Client: A tryptophan sits in a loop beside the catalytic cysteines of this Aphanomyces thioredoxin, and my antibody Fv touches it.

The target is: MTVHEKAFESAADFKAEITKPEYNDKLIIVDFTATWCGPCQAIKPALHDLATAEAGVVFFAIDVDDSDGASGELGISAMPTFHAYKNGNKVGEVVGASIDKLKALVATHK

The starting Fv is: VH: EVQLQQSGAELVKPGASVKLSCTASGFTIKNYFMHWVKQRPEQGLEWIGRIHITLGLLKYDPKFQGKATITADTSSNTAYLQLSSLTSEDTAVYYCARHGLRAYWGQGTTLTVSS VL: DIVLTQSQKFMSTSVGDRVSVTCKASQNIYKNLAWYQQKPGQSPKALIYSATNRYSGVPDRFTGSGSGTDFTLTISNVQSEDLAEYFCQQSYDLPRTFGGGTKLEIK

The predicted pose of the binder on its target:
Amino acid sequence: MTVHEKAFESAADFKAEITKPEYNDKLIIVDFTATWCGPCQAIKPALHDLATAEAGVVFFAIDVDDSDGASGELGISAMPTFHAYKNGNKVGEVVGASIDKLKALVATHK
Amino acid sequence: EVQLQQSGAELVKPGASVKLSCTASGFTIKNYFMHWVKQRPEQGLEWIGRIHITLGLLKYDPKFQGKATITADTSSNTAYLQLSSLTSEDTAVYYCARHGLRAYWGQGTTLTVSS
Amino acid sequence: DIVLTQSQKFMSTSVGDRVSVTCKASQNIYKNLAWYQQKPGQSPKALIYSATNRYSGVPDRFTGSGSGTDFTLTISNVQSEDLAEYFCQQSYDLPRTFGGGTKLEIK
């Protein structure tokens, strides 16, 4: 599985997606990213490697320029920011481009 | 219904400053990028910059650094564009806009800089 | 800055025709391109985002295509109300930049 690019008009639309039955009991990692953000782009190869290694974990990428309302409503204030969700609830986050912290977050909640 | 209502036309003298406003209804501006765009007949559309309050992002095209100041007030749901040290090159129509998966533009404010 | 070139400044067509407006980016912008329509005396109206996706309420006769550096807005079955200037805009990098515009005249 790869990192799925998603866009949402609102946090409500995002919440509706992550509560679909296809995600039940799965960890969802959300990469809040931007094309103009150097650290965001630099971590992407490692993120894709992690997504390949963790086949049971769902990975989303959300471009804050496309999903500005949703990102703002979800309280994103730095890029990149990673959120972890399980069964519709936020269970953790990593602020900044640390693949090691992201791997630890995934190991904790998968 | 989403609307962006811009302030009225301005006639100002060279060297002055002006502050243009853009009031949003139907959404809360703090959660969206609010863009400013300059339009002149011969030069087309020029992106000035944008602000997103919640994300804490403010960016200008370098051509407008020192010329333009973008601010916003969440209590009045209004974005502002201040232009300083006005010259005839600042004579234009100025738009505010919200972009993304849905796009909305204000009606434009005509600024005329004339001695 | 990413330069967007619309090589045709003016185009003339007739009702019922098919016309294509092109936009070339100075570097790969993937699908980070939008198209706008501006009718005389009006503010711009968004037509296409992400190179190919129509905004809500935009007629099916407006189609965006392309990726990378070469992009096209195609208007099929041109209508008299399509008299406007058409601009591309890139959303890949800051500052945002616009193409120079293409004025479509309907005969």

Consultant: That is the target's Trp36, near an acidic stretch holding Asp65, Asp66 and Asp68. I number each chain sequentially and label antibody residues heavy or light; unlabelled residues are the target's. Every structure and outcome here is a computer prediction, with nothing measured.

Client: What does heavy Asn31 to Tyr, in CDR-H1, do?

Consultant: Predicted affinity is essentially unchanged. The ring adds packing on Gly69, while the backbone hydrogen bond to it and the contacts with Gly72 and Glu73 persist. The parent sequence, our best so far, stays.

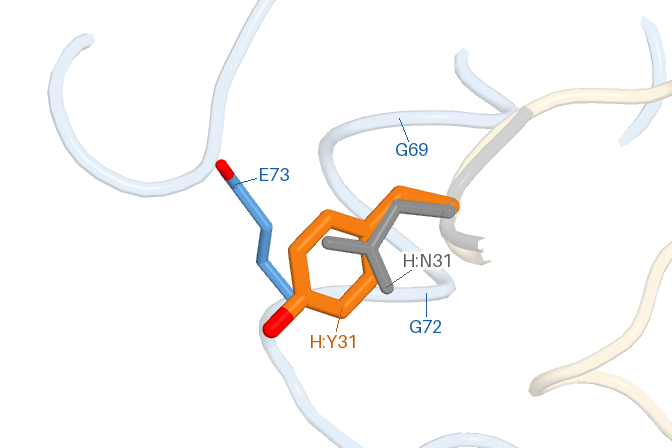
Heavy Asn31 to Tyr beside Gly69, Gly72 and Glu73, with the old side chain gray, the new orange and target residues blue. Only one of the repeated predictions is pictured each time, with dashes for its possible hydrogen bonds; only those that persist from model to model count as bonds in the text.

Client: And heavy Leu101 to Met with heavy Arg102 to Lys, in CDR-H3?

Consultant: Predicted binding is again level, so neither is kept. Methionine still covers Ala7 and Phe8 and gains a backbone hydrogen bond to Asp66; lysine touches Glu9 but loses the salt bridge.

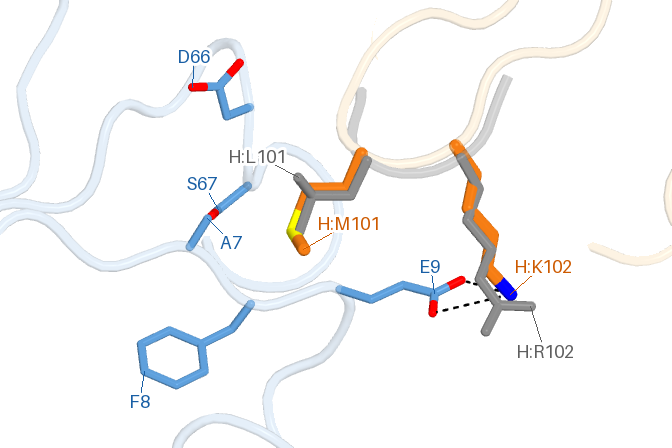
Heavy Leu101 to Met and Arg102 to Lys near Ala7, Phe8, Glu9 and Asp66.

Client: Heavy Asn31 to Glu with heavy Gly100 to Thr?

Consultant: That design is a far poorer predicted binder, and has no reliable docked arrangement to inspect. Glutamate might repel Glu73, or threonine might crowd Asp65 and Asp66, which the glycine only grazed.

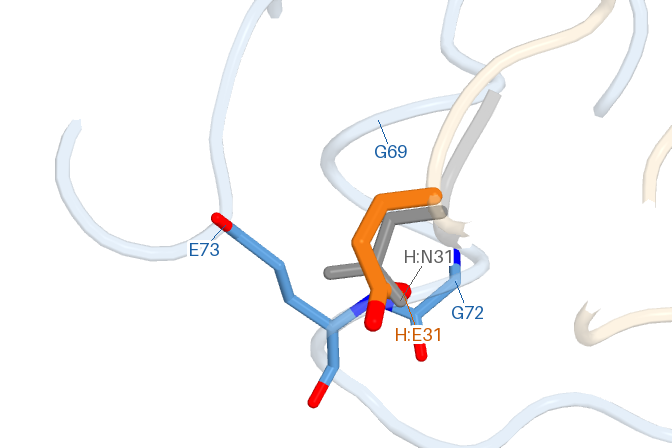
Heavy Asn31 to Glu, with Gly69, Gly72 and Glu73.

Client: Heavy Asn31 to Phe with heavy His99 to Leu?

Consultant: Predicted affinity increases, and both enter the parent sequence. Phenylalanine keeps asparagine's contacts. Leucine, in CDR-H3, brushes Asp65 as well as Asp68, and heavy Leu101 now reaches Glu9. The loop may settle better, but I cannot separate the edits here.

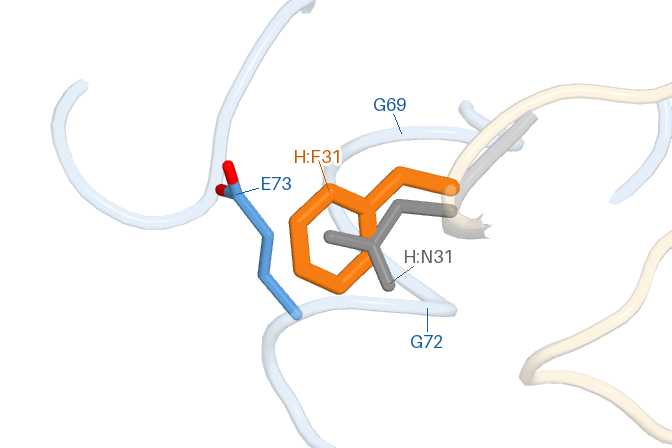
Heavy Asn31 to Phe against Gly69, Gly72 and Glu73.

Client: Heavy Thr54 to Val, in CDR-H2?

Consultant: It is predicted to strengthen binding and is carried forward. Both residues rest on Gly72. Valine swaps a hydroxyl for a methyl, which plausibly suits the helix surface that glycine leaves bare.

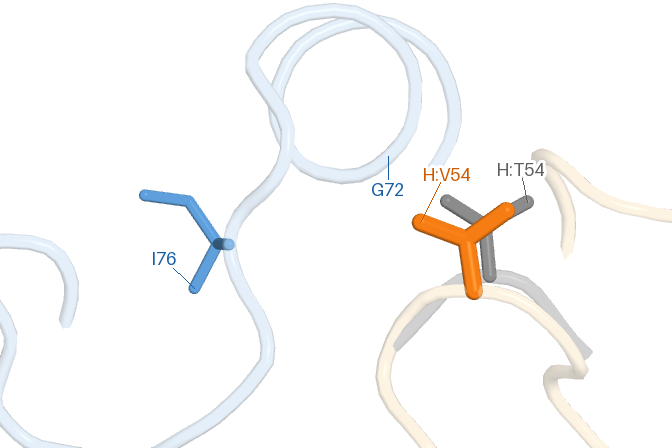
Heavy Thr54 to Val near Gly72 and Ile76.

Client: Heavy Tyr32 to His with heavy Val54 to Asn?

Consultant: I expect a weaker binder. Histidine hydrogen-bonds to Asp68, asparagine bonds to Gly72's backbone, and heavy Arg98 pairs with Glu9. But packing on Gly69 and Gly72 goes, as does heavy Leu55's on Val64. The polar gains apparently fail to repay that.

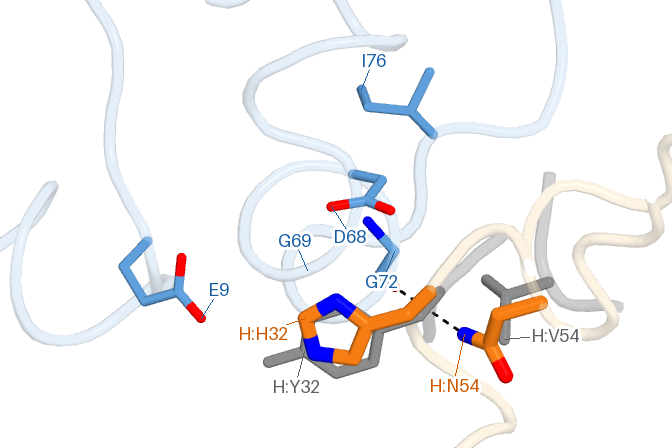
Heavy Tyr32 to His and Val54 to Asn around Asp68, Gly69 and Gly72.

Client: Heavy His52 to Gln?

Consultant: Predicted affinity decreases sharply. Histidine hydrogen-bonded to Asp68's backbone; glutamine hardly reaches that residue, and heavy Leu55 shifts from Val64 toward Ser77. The rigid ring probably places a bond that steadies CDR-H2.

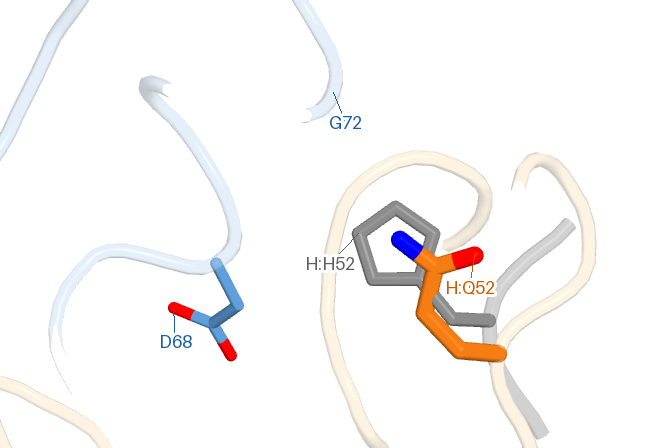
Heavy His52 to Gln beside Asp68 and Gly72.

Client: Heavy Arg50 to Phe with light Asp93 to Ser?

Consultant: This is a better predicted binder and becomes the parent sequence. Heavy position 50 trades its salt bridge with Asp65 for packing on Trp36, and heavy Phe33 gains Val64. Light position 93, in CDR-L3, only skims Trp36 either way, though shedding negative charge could help against an acidic target.

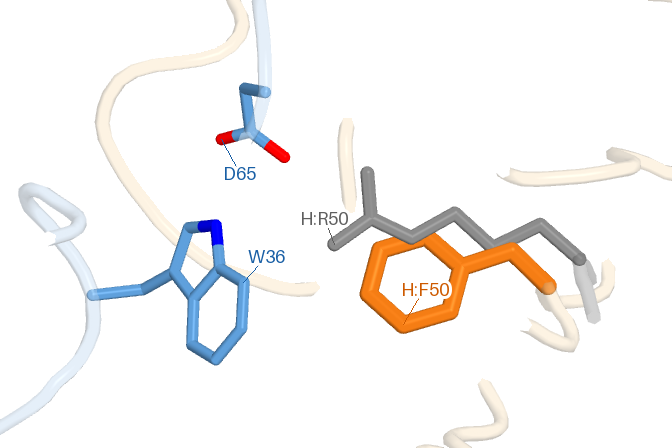
Heavy Arg50 to Phe near Trp36 and Asp65.

Client: Heavy Phe31 to Tyr?

Consultant: Predicted affinity holds steady, so phenylalanine stays. The hydroxyl finds no new partner, and contacts with Gly69, Gly72 and Glu73 are the same.

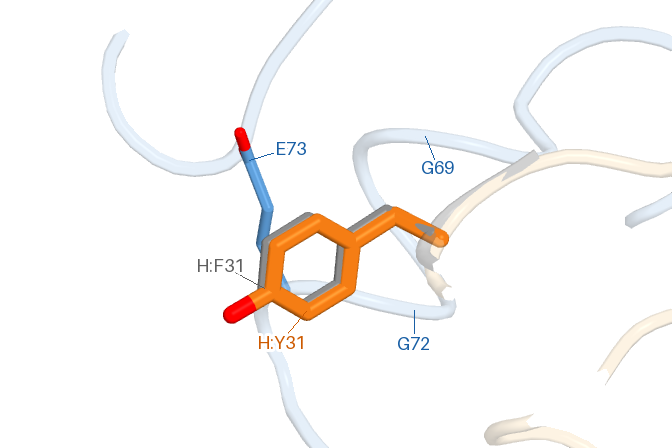
Heavy Phe31 to Tyr by Gly69, Gly72 and Glu73.

Client: Light Ser50 to Arg with light Leu94 to Lys?

Consultant: Together they are predicted to weaken binding. In CDR-L2, where serine grazed Asp66, arginine forms salt bridges with it and Glu5. Lysine pairs with Asp65 while still touching Trp36. The contacts don't explain the decline, though burying charges carries a cost.

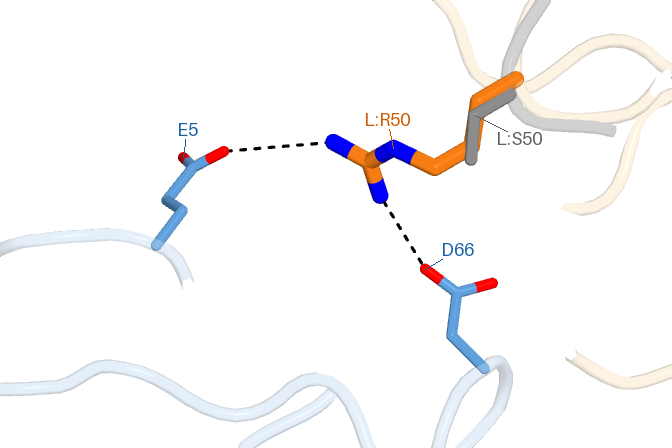
Light Ser50 to Arg with Glu5 and Asp66.

Client: Heavy Gly100 to Ile with heavy Leu101 to Val?

Consultant: Expect a much weaker binder. Isoleucine presses on Asp65, which heavy Phe33 no longer packs against. The shorter valine loses Ala7, Phe8, Glu9 and the backbone bond to Asp66. Both replacements of heavy Gly100 accompany steep predicted losses, suggesting little room there, though neither came alone.

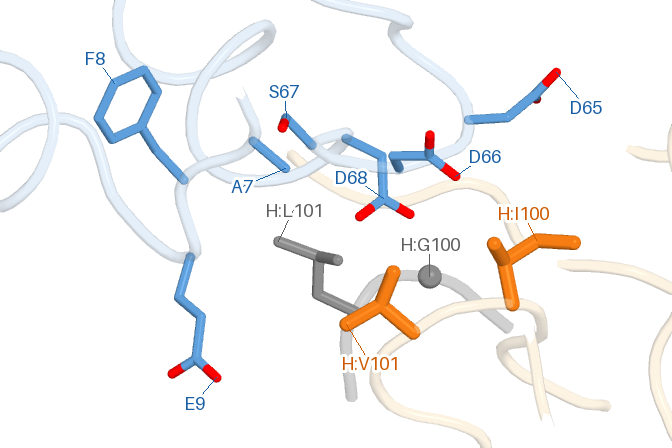
Heavy Gly100 to Ile and Leu101 to Val near Ala7, Phe8, Asp65 and Asp66.

Client: Heavy Leu55 to His with light Leu94 to Ala?

Consultant: Predicted affinity decreases. Histidine hydrogen-bonds to Ser71 and Ile76's backbone but leaves Val64, and heavy His52 loses its Asp68 bond. Alanine scarcely reaches Trp36, although heavy Phe33 and heavy Lys59 move in. Losing either leucine's nonpolar cover could be responsible.

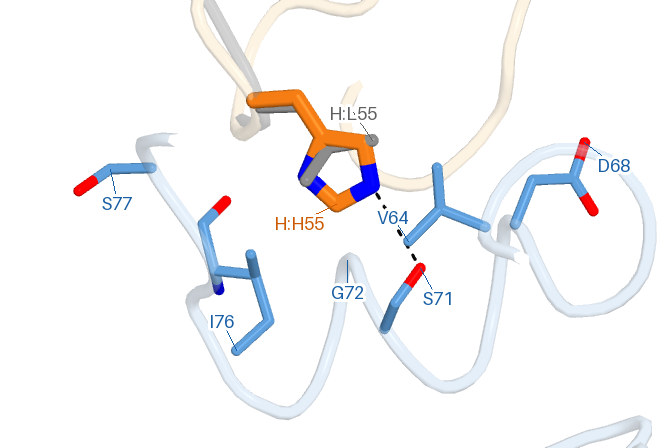
Heavy Leu55 to His among Val64, Ser71 and Ile76.

Client: Heavy Leu101 to Phe with heavy Arg102 to Phe?

Consultant: That makes a poorer predicted binder. The rings still meet Ala7, Phe8 and Glu9, but the Glu9 salt bridge and Asp66 packing disappear. Heavy Phe33 and heavy His52 also lose their hydrogen bonds to Asp68, so the bulk may displace neighbouring loops.

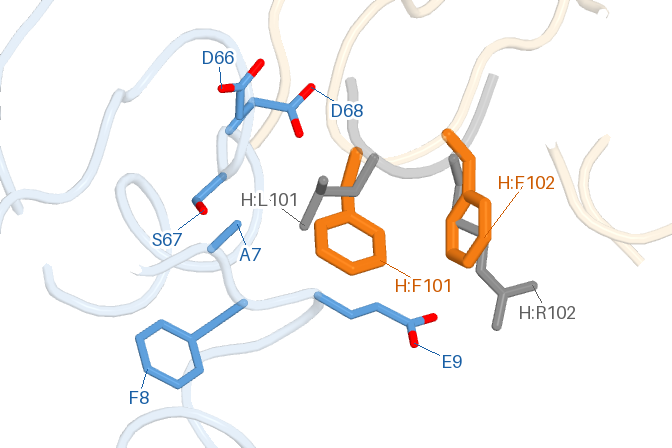
Heavy Leu101 to Phe and Arg102 to Phe near Ala7, Phe8, Glu9 and Asp68.

Client: Light Ser50 to Asn with light Arg96 to Tyr?

Consultant: The pair is predicted to weaken binding. Asparagine gains a hydrogen bond to Asp66, while tyrosine turns CDR-L3's salt bridge with Asp65 into a hydrogen bond, probably an inadequate substitute.

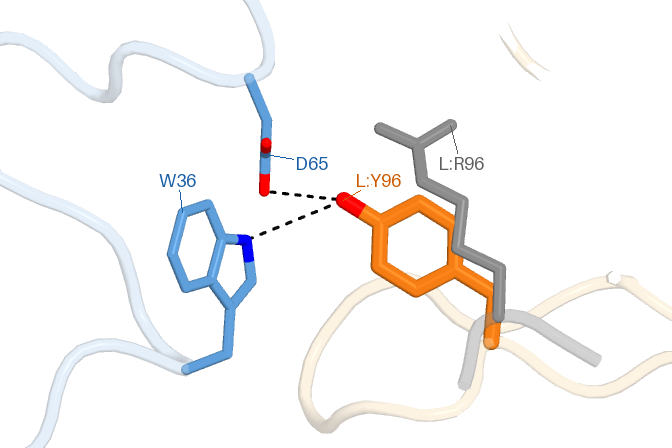
Light Arg96 to Tyr beside Trp36 and Asp65.

Client: And light Arg96 to Leu?

Consultant: Predicted affinity decreases greatly. Leucine has no lasting target contact, and heavy Phe33's new packing on Trp36 does not compensate. Asp65 is left without a salt bridge, which likely explains the loss.

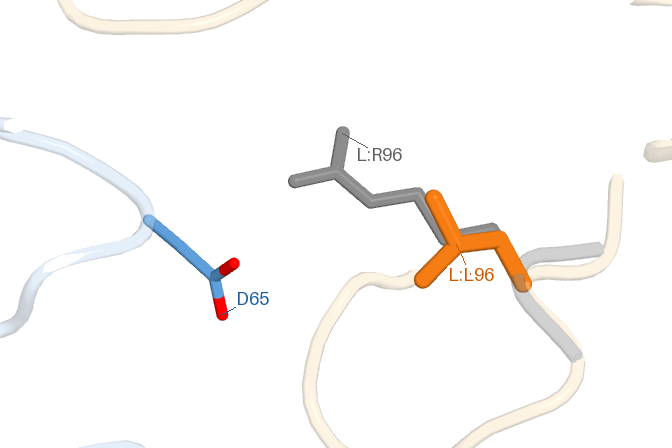
Light Arg96 to Leu near Asp65.

Client: Heavy Phe50 to Arg with heavy Leu101 to Met?

Consultant: This design is expected to be a weaker binder. Arginine regains Asp65 but gives up Trp36, and heavy Phe33 loses Val64. Methionine reproduces leucine's contacts, so I suspect the missing ring.

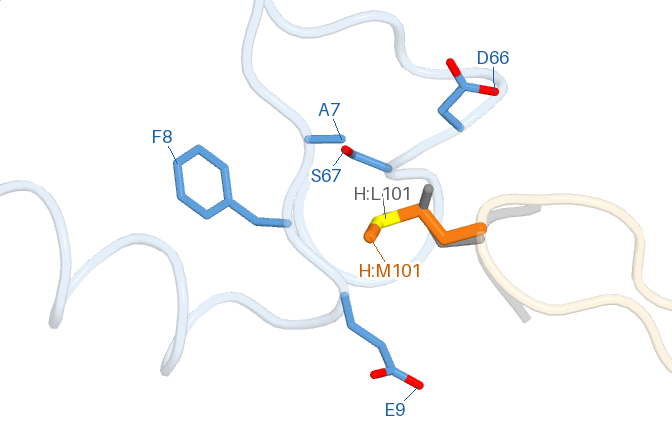
Heavy Leu101 to Met against Ala7, Phe8, Glu9 and Asp66.

Client: Heavy Phe31 to Asn?

Consultant: Predicted binding is about the same, and the parent sequence stands. Asparagine keeps the same contacts, while heavy Phe33 picks up Trp36. This suggests the earlier gain owed more to heavy Leu99 than to heavy Phe31.

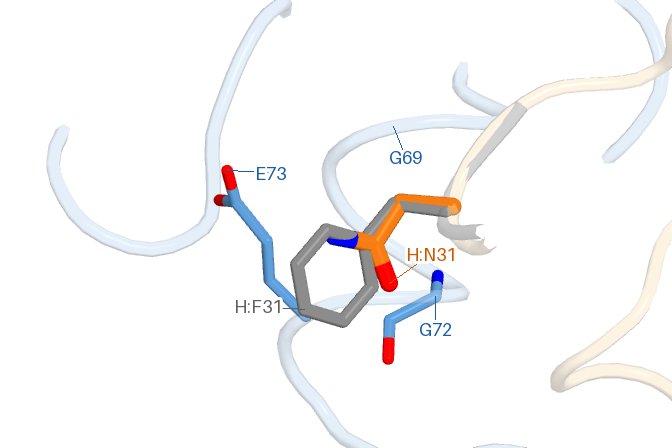
Heavy Phe31 to Asn alongside Gly69, Gly72 and Glu73.

Client: Heavy Phe50 to Ile?

Consultant: It is a poorer predicted binder. Isoleucine makes no steady contact, even as heavy Phe33 packs on Trp36. Being hydrophobic seems insufficient here; the ring's reach and flat face probably matter.

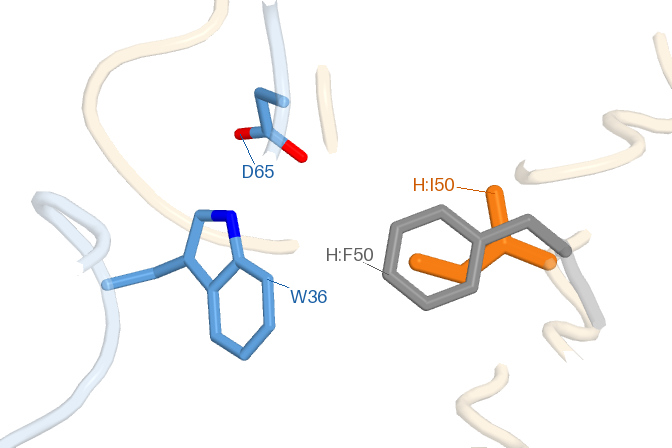
Heavy Phe50 to Ile near Trp36 and Asp65.

Client: Which design comes out best?

Consultant: The one carrying heavy Phe31, Phe50, Val54 and Leu99 with light Ser93. It is a far better predicted binder than the start, with a confidently modelled interface.

Its sequence is: VH: EVQLQQSGAELVKPGASVKLSCTASGFTIKFYFMHWVKQRPEQGLEWIGFIHIVLGLLKYDPKFQGKATITADTSSNTAYLQLSSLTSEDTAVYYCARLGLRAYWGQGTTLTVSS VL: DIVLTQSQKFMSTSVGDRVSVTCKASQNIYKNLAWYQQKPGQSPKALIYSATNRYSGVPDRFTGSGSGTDFTLTISNVQSEDLAEYFCQQSYSLPRTFGGGTKLEIK

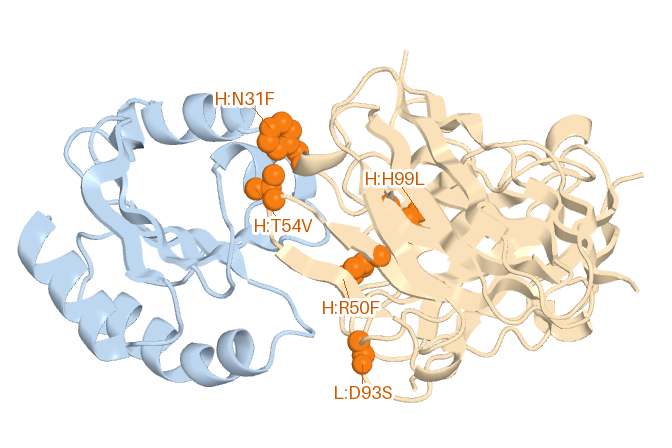
The final complex, target pale blue and binder pale orange, with side chains that differ from the start as orange spheres.

Client: So what does this target want from a binder?

Consultant: The predictions favor nonpolar cover around precisely placed polar contacts. The clearest preferences, from single edits, are light Arg96 pairing with Asp65, heavy His52 bonding to Asp68's backbone, an aromatic ring at heavy 50 against Trp36, and valine over threonine at heavy 54 on Gly72.

Paired edits more tentatively support leucines at heavy 55 for Val64 and Ile76, at light 94 for Trp36, and at heavy 99. They also favor glycine at heavy 100, and leucine or methionine at heavy 101 over Ala7 and Phe8. Heavy 31 bonds through its backbone and accepts asparagine, phenylalanine or tyrosine.

Avoid stripping Asp65 of its positive partner, crowding CDR-H3, or trading nonpolar packing for extra hydrogen bonds. Although the site is acidic, designs with added salt bridges were repeatedly poorer predicted binders.